# Minibinder design review: a secreted Streptomyces peptidase inhibitor

The target is a secreted peptidase inhibitor from Streptomyces.

Target sequence: MMWKRIFATSAATLTLLGGSMLATAAPAQADGTCPSNALCIWDSTSFGGLRILTRSTNTCFNMGKFDFGYIRSYDNNLSVNGYVHNYAGSGVWYQARTLPAGGFSSDIGVPGLGGLAEDWVCMGSADLSDFVY

Starting binder sequence: MIISKERLERLIKLLEENLSKAQKMEIIIEKKKLDGKDYYQVTIKITNIDGSPEFEVDAYVEV

All structures and changes in binding described here are computed, not measured.

## Leu15→Phe

Leu15, in the binder's helix, packs against the target's Phe66. For Leu15→Phe, the model expects binding to fall sharply. The ring keeps that contact and also reaches the target's Lys65, so the likely problem is fit: a bulky, rigid side chain may not settle where leucine does.

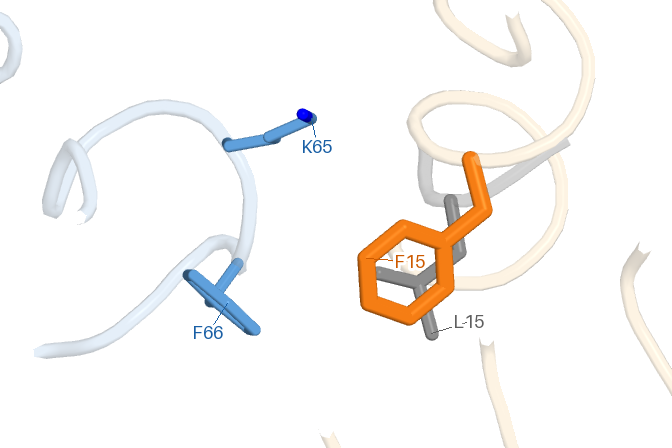
Leu15→Phe beside the target's Lys65 and Phe66, with the old side chain gray, the new one orange and target residues blue. The close-ups each come from a single predicted structure, whose polar contacts are dashed; the text goes by what most predictions agree on, which may be fewer bonds.

## Leu15→Ala + Gln23→Asp + Asp58→Glu + Tyr60→Glu

The binder's Leu15 meets target Phe66, while Asp58, in its third strand, forms a backbone hydrogen bond and a salt bridge with target Arg51. Gln23 and Tyr60 have no lasting contacts. This variant is predicted to be a much weaker binder than the running best, still the starting design. No reliable bound arrangement emerges. Lost leucine packing and added negative charge are both plausible causes.

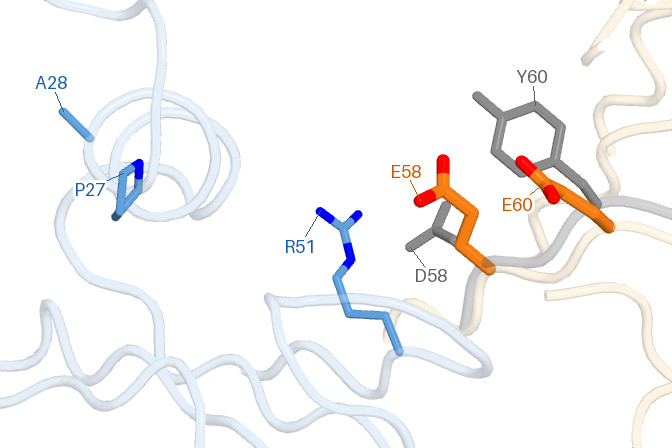
Asp58→Glu and Tyr60→Glu with the target's Pro27, Ala28 and Arg51.

## Arg7→Gln + Lys24→Leu + Ile27→Ala + Phe55→Tyr

The binder's helical Arg7 forms salt bridges with target Asp43 and Asp67, and its third-strand Phe55 lies against target Thr54, Phe61 and Phe66. Lys24 and Ile27, in the first strand, make no consistent contact. The variant shows greatly reduced binding in the prediction, and its placement is uncertain. Glutamine cannot form salt bridges, and tyrosine brings a hydroxyl to a largely nonpolar patch; either could matter.

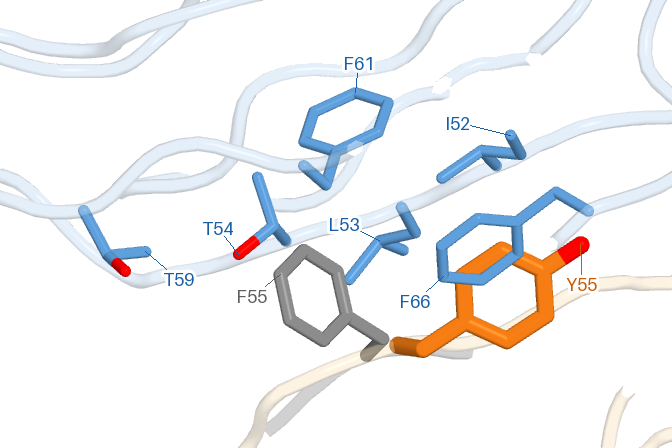
Phe55→Tyr, laid onto the earlier design's pose, with the target's Ile52, Leu53, Thr54, Thr59, Phe61 and Phe66.

## Tyr60→Lys

Tyr60, late in the binder's third strand, has no stable partner on the target. The Tyr60→Lys variant is a keeper, predicted to bind better, and becomes the running best. The binder repositions, but lysine makes no steady contact either, so contacts do not explain the gain. Attraction to the target's nearby Asp31 is one possibility.

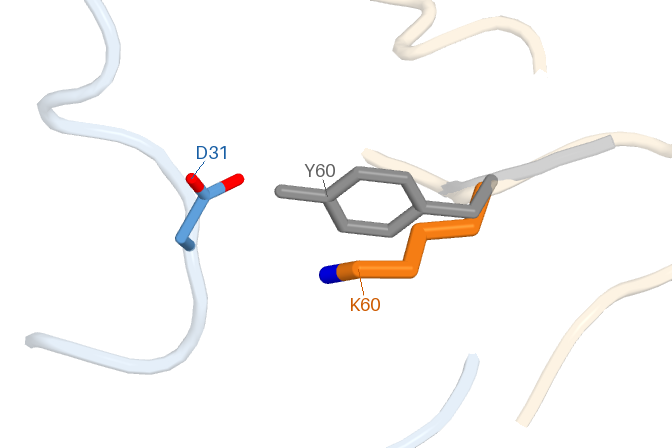
Tyr60→Lys near the target's Asp31, with the old binder laid onto the new pose.

## Met1→Leu

Met1, at the binder's N-terminus, only grazes the target's Ser44 and Gly49. With Met1→Leu, the binder is expected to hold the target about as firmly, and the change is not kept. Despite a shift in pose, leucine brushes the same loop residues, suggesting that this peripheral contact contributes little.

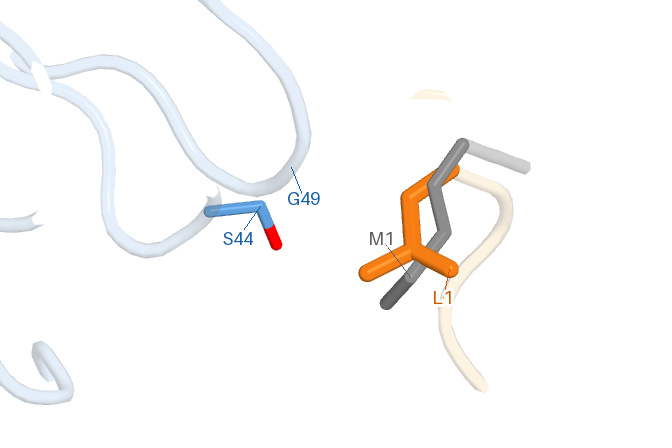
Met1→Leu beside the target's Ser44 and Gly49.

## Met1→Phe + Arg10→Leu + Glu30→Leu + Gln41→His

Arg10, in the binder's helix, packs against target Asp67 and forms a salt bridge with it. Met1 skims target Ser44 and Gly49, while Glu30 and Gln41 lack steady contacts. For these changes, the model expects binding to drop steeply. In a shifted pose, Phe1 packs against Ser44 and Gly49 and His41 grazes target Asp31, but Leu10 hardly reaches Asp67. The lost salt bridge is the leading suspect, though it is not tested alone.

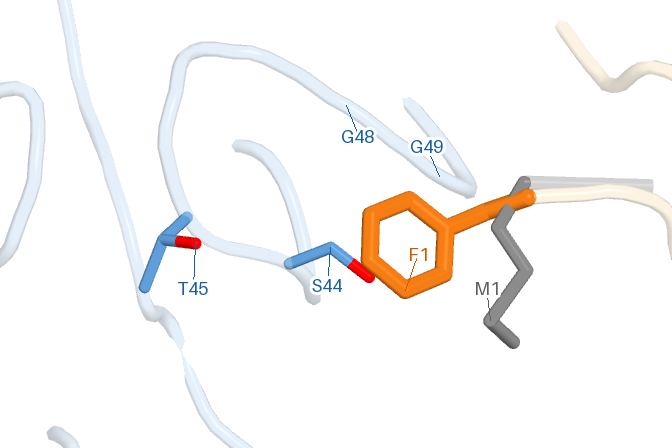
Met1→Phe with the target's Ser44, Thr45, Gly48 and Gly49.

## Met1→Gly + Ile3→Leu + Leu34→Glu + Glu54→Leu

Glu54, in the binder's third strand, hydrogen-bonds through its backbone to target Thr54. Met1 lightly touches target Ser44 and Gly49; Ile3 and Leu34 have no regular partners. This variant is predicted to be a stronger binder than the running best and replaces it, carrying all four changes forward.

The pose moves and Leu54 keeps the backbone bond. Gly1 brushes the same target loop, now including Gly48, Leu3 grazes target Leu50, and Glu34 stays free. These slight differences neither explain the gain nor single out a change.

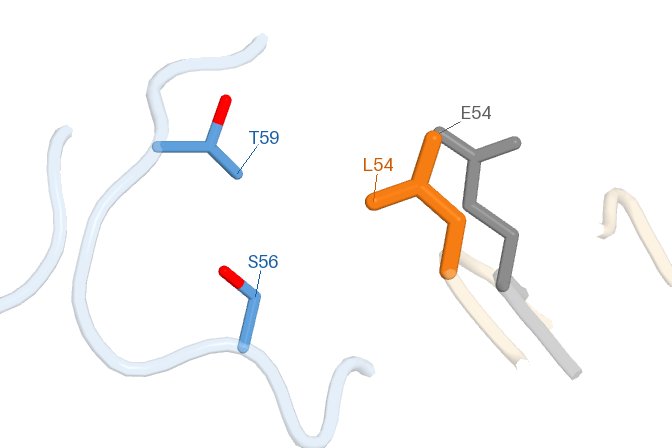
Glu54→Leu near the target's Ser56 and Thr59.

## Arg7→Tyr

The binder's Arg7 bridges the target's Asp43 and Asp67 and hydrogen-bonds to the Asp67 backbone. The Arg7→Tyr variant shows far weaker predicted binding. Tyrosine hydrogen-bonds to Asp67 and its backbone, but both salt bridges disappear, the pose shifts, and binder Leu11 leaves target Phe66. Together with the earlier glutamine variant, this suggests that the acidic pair needs a positive charge, for which neutral hydrogen bonds are a poor substitute.

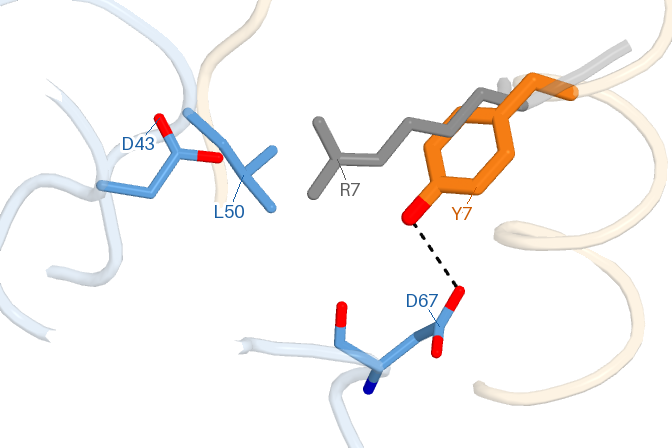
Arg7→Tyr with the target's Asp43, Leu50 and Asp67.

## Leu3→Ile + Gln23→Asp + Ile27→Ala + Phe55→Tyr

The binder's Phe55 rests on target Thr54, Phe61 and Phe66. Leu3 grazes target Leu50, Ile27 grazes target Thr13 and Leu14, and Gln23 has no steady partner. This variant is one to drop, as it is predicted to bind much worse. In the altered pose, Tyr55 keeps all three neighbours, while positions 3 and 27 lose their faint contacts. Burying a hydroxyl may be costly, but both Tyr55 variants also carry Ile27→Ala, which could loosen the binder's own fold.

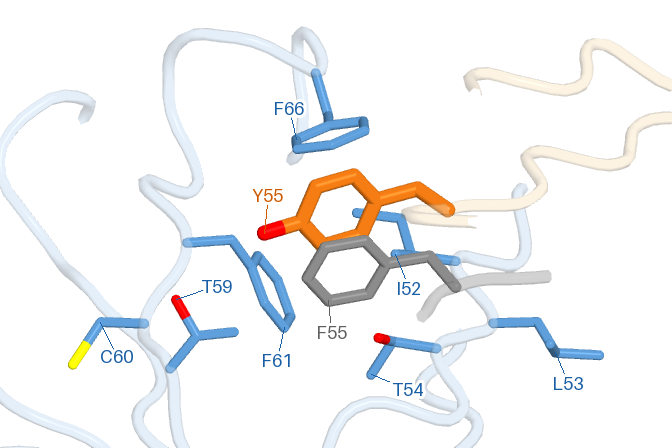
Phe55→Tyr with the target's Ile52, Leu53, Thr54, Thr59, Cys60, Phe61 and Phe66.

## Leu14→Ile

Leu14, in the binder's helix, lies against the target's Asp67. With Leu14→Ile, the modelled binder holds the target about as firmly, so the running best stands. Isoleucine adds contact with target Lys65, and binder Leu8 picks up target Phe7. The site appears to accept either aliphatic shape, with no clear return on the extra contacts.

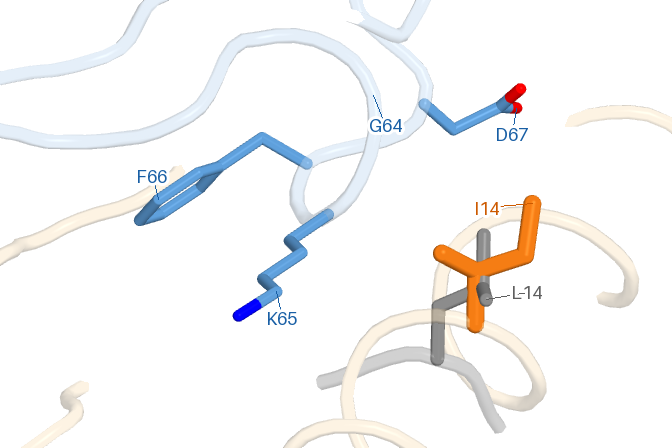
Leu14→Ile with the target's Gly64, Lys65, Phe66 and Asp67.

## Ile46→Val + Leu54→Glu + Phe55→Val + Asp58→Val

In the binder's third strand, Leu54 bonds through its backbone to target Thr54, Phe55 covers target Thr54, Phe61 and Phe66, and Asp58 pairs with target Arg51. Ile46, in the second strand, just reaches Phe66. For this set, the model expects a large fall in binding.

The pose shifts and Val46 packs against Phe66, but Glu54 loses the backbone bond. Val55 trades target Thr54 for Ile52, and Val58 keeps its backbone bond to Arg51 without the salt bridge. A smaller side chain at 55 and poorer strand pairing may together account for the loss.

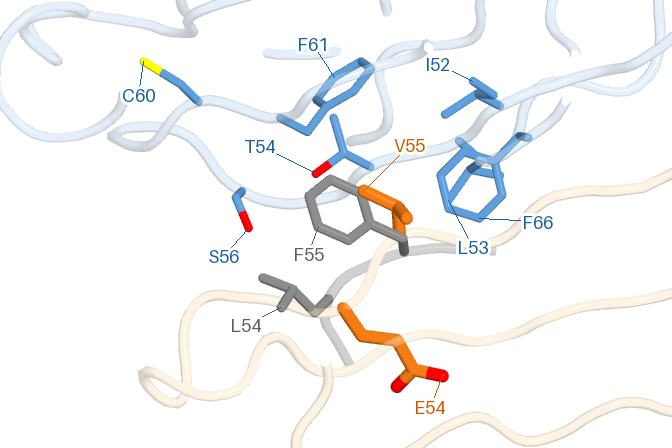
Phe55→Val and Leu54→Glu with the target's Ile52, Leu53, Thr54, Ser56, Cys60, Phe61 and Phe66.

## Lys32→Arg

Lys32, in the binder's first strand, makes no persistent target contact. The Lys32→Arg variant is predicted to bind much like the running best and is set aside. Arginine gains a salt bridge with target Asp31 and a hydrogen bond to the backbone of target Gln29. As the pose shifts, binder Lys24, Glu26 and Ile28 also meet target Leu17, Thr15 and Thr13, respectively. This part of the target may be too mobile to reward such contacts.

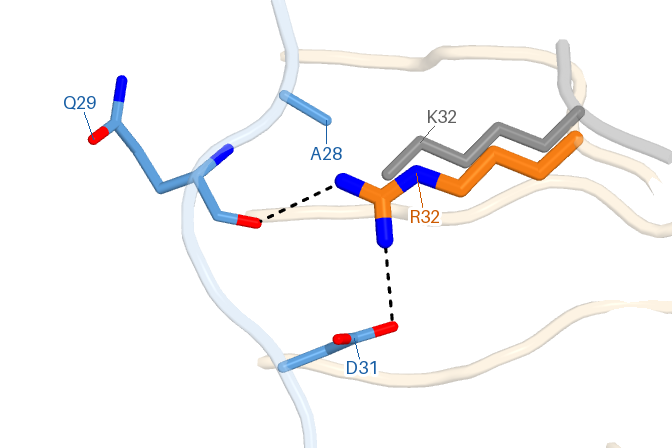
Lys32→Arg with the target's Ala28, Gln29 and Asp31.

## Lys5→Arg + Leu14→Ile + Lys45→Tyr + Asp58→Ser

The binder's Asp58 holds target Arg51 through a backbone bond, packing and a salt bridge, and Leu14 touches target Asp67. Lys5 in the helix and Lys45 in the second strand have no steady partners. The variant shows improved predicted binding and becomes the running best, with all four changes retained.

Ser58 keeps the backbone bond and replaces the salt bridge with a hydrogen bond to Arg51, so a charge here appears dispensable. Ile14 adds target Lys65, Arg5 grazes target Trp3, Tyr45 makes no lasting contact, and binder Leu11 moves from target Phe66 to Leu50. Leu14→Ile is neutral alone, which points to the other changes or their combination.

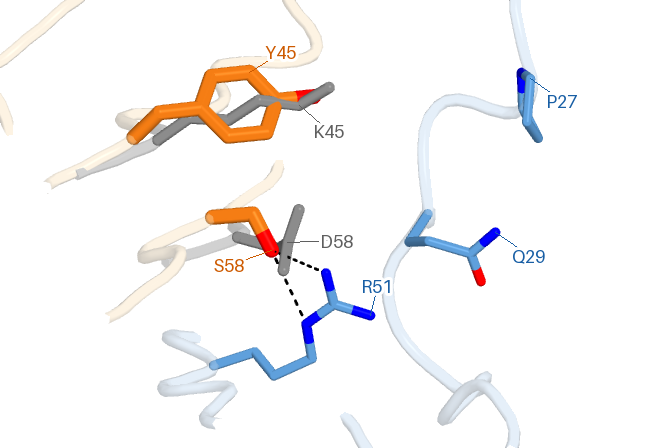
Asp58→Ser and Lys45→Tyr with the target's Pro27, Gln29 and Arg51.

## Gly1→Met + Lys24→Leu + Leu54→Glu + Ser58→Glu

The binder's Ser58 hydrogen-bonds to target Arg51, and Leu54 bonds through its backbone to target Thr54. Gly1 skims target Asp31, Ser44, Gly48 and Gly49, while Lys24 is unengaged. This variant is dropped, being predicted to bind worse. Glu58 restores a salt bridge to Arg51 and Glu54 keeps the backbone bond, but the pose shifts and binder Ile46 loses target Phe66. Met1 remains peripheral and Leu24 free. Added negative charge may be unhelpful along this strand, although no change is isolated.

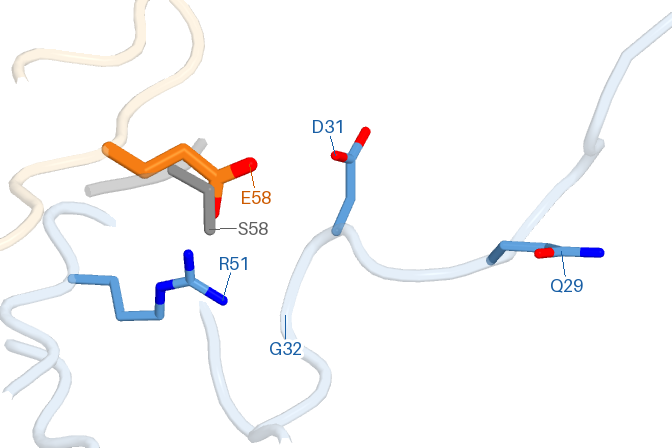
Ser58→Glu with the target's Gln29, Asp31, Gly32 and Arg51.

## Lys32→Arg on the updated binder

In the running best, binder Lys32 now lightly touches target Ala28. With Lys32→Arg, the binder is again expected to hold the target about as firmly, and lysine stays. The pose shifts and arginine packs against Ala28, without the earlier salt bridge. Different contacts with the same outcome suggest that this loop offers little dependable grip.

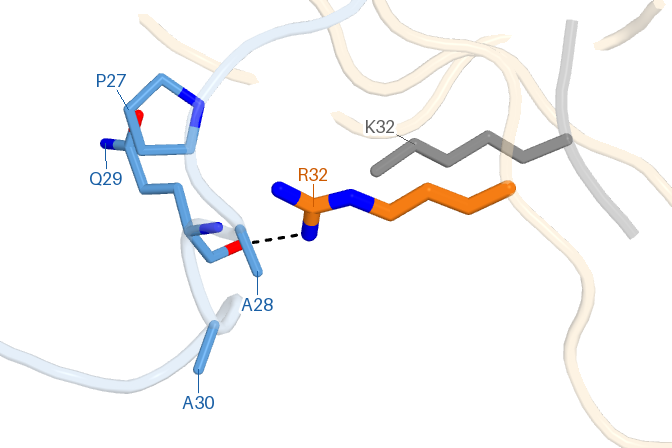
Lys32→Arg with the target's Pro27, Ala28, Gln29 and Ala30.

## Gln41→Ala

Gln41, in the binder's second strand, brushes the target loop from Ala28 to Asp31. For Gln41→Ala, the model expects binding to stay about level, and the change is not adopted. Alanine retains only a faint touch on Ala28, so glutamine's other contacts probably contribute little.

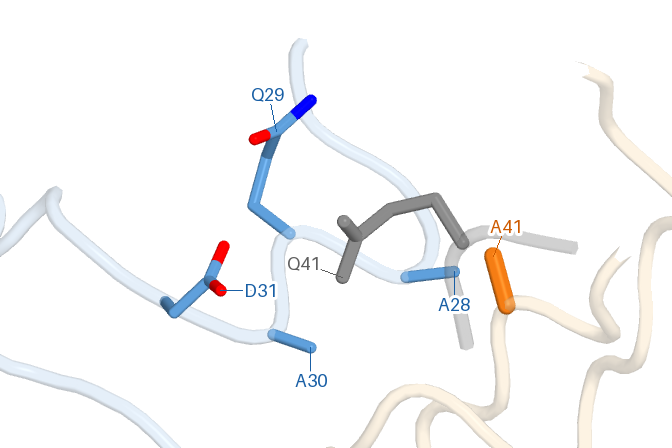
Gln41→Ala with the target's Ala28, Gln29, Ala30 and Asp31.

## The overall best design

The best design carries Met1→Gly + Ile3→Leu + Lys5→Arg + Leu14→Ile + Leu34→Glu + Lys45→Tyr + Glu54→Leu + Asp58→Ser + Tyr60→Lys. It is predicted to bind far better than the starting binder, and its interface is modelled with confidence.

Final binder sequence: GILSRERLERLIKILEENLSKAQKMEIIIEKKKEDGKDYYQVTIYITNIDGSPLFEVSAKVEV

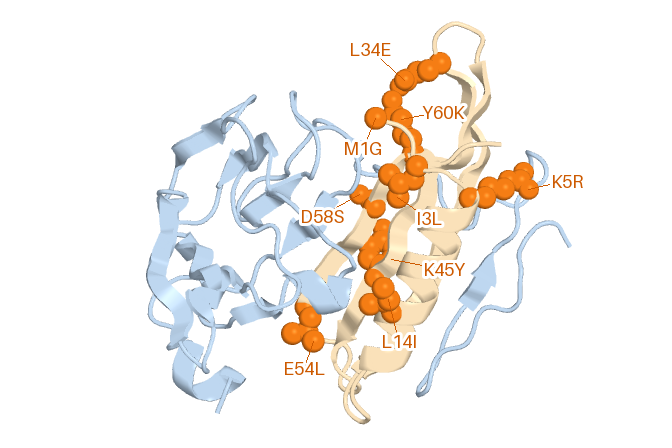
The whole final complex, with the target pale blue, the binder pale orange and side chains that differ from the start as orange spheres.

## What this target wants from a binder

The predictions favor a helix that presents positive charge to the target's Asp43 and Asp67. Binder Arg7 has the firmest support, with Arg10 a likely partner; neutral replacements are best avoided. Around target Phe66, they favor close nonpolar packing from binder Leu15, Ile46, Phe55 and Val57. Phenylalanine at 15 fares badly alone, whereas alanine at 15 and tyrosine or valine at 55 are suspect only from combined changes. Position 14 accepts leucine or isoleucine.

The binder's third strand should keep its backbone bonds from positions 54, 56 and 58 to target Thr54, Leu53 and Arg51. Binder Glu56, never varied, supplies a salt bridge to Arg51. Elsewhere on that strand, the predictions lean away from acidic side chains and toward Leu54, Ser58 and Lys60, which ends up against target Asp31. Of these three, only lysine is supported by a single change. Extra contacts from binder positions 1, 32 and 41 bring no evident predicted benefit and do not justify disturbing the charged and aromatic contacts at the centre.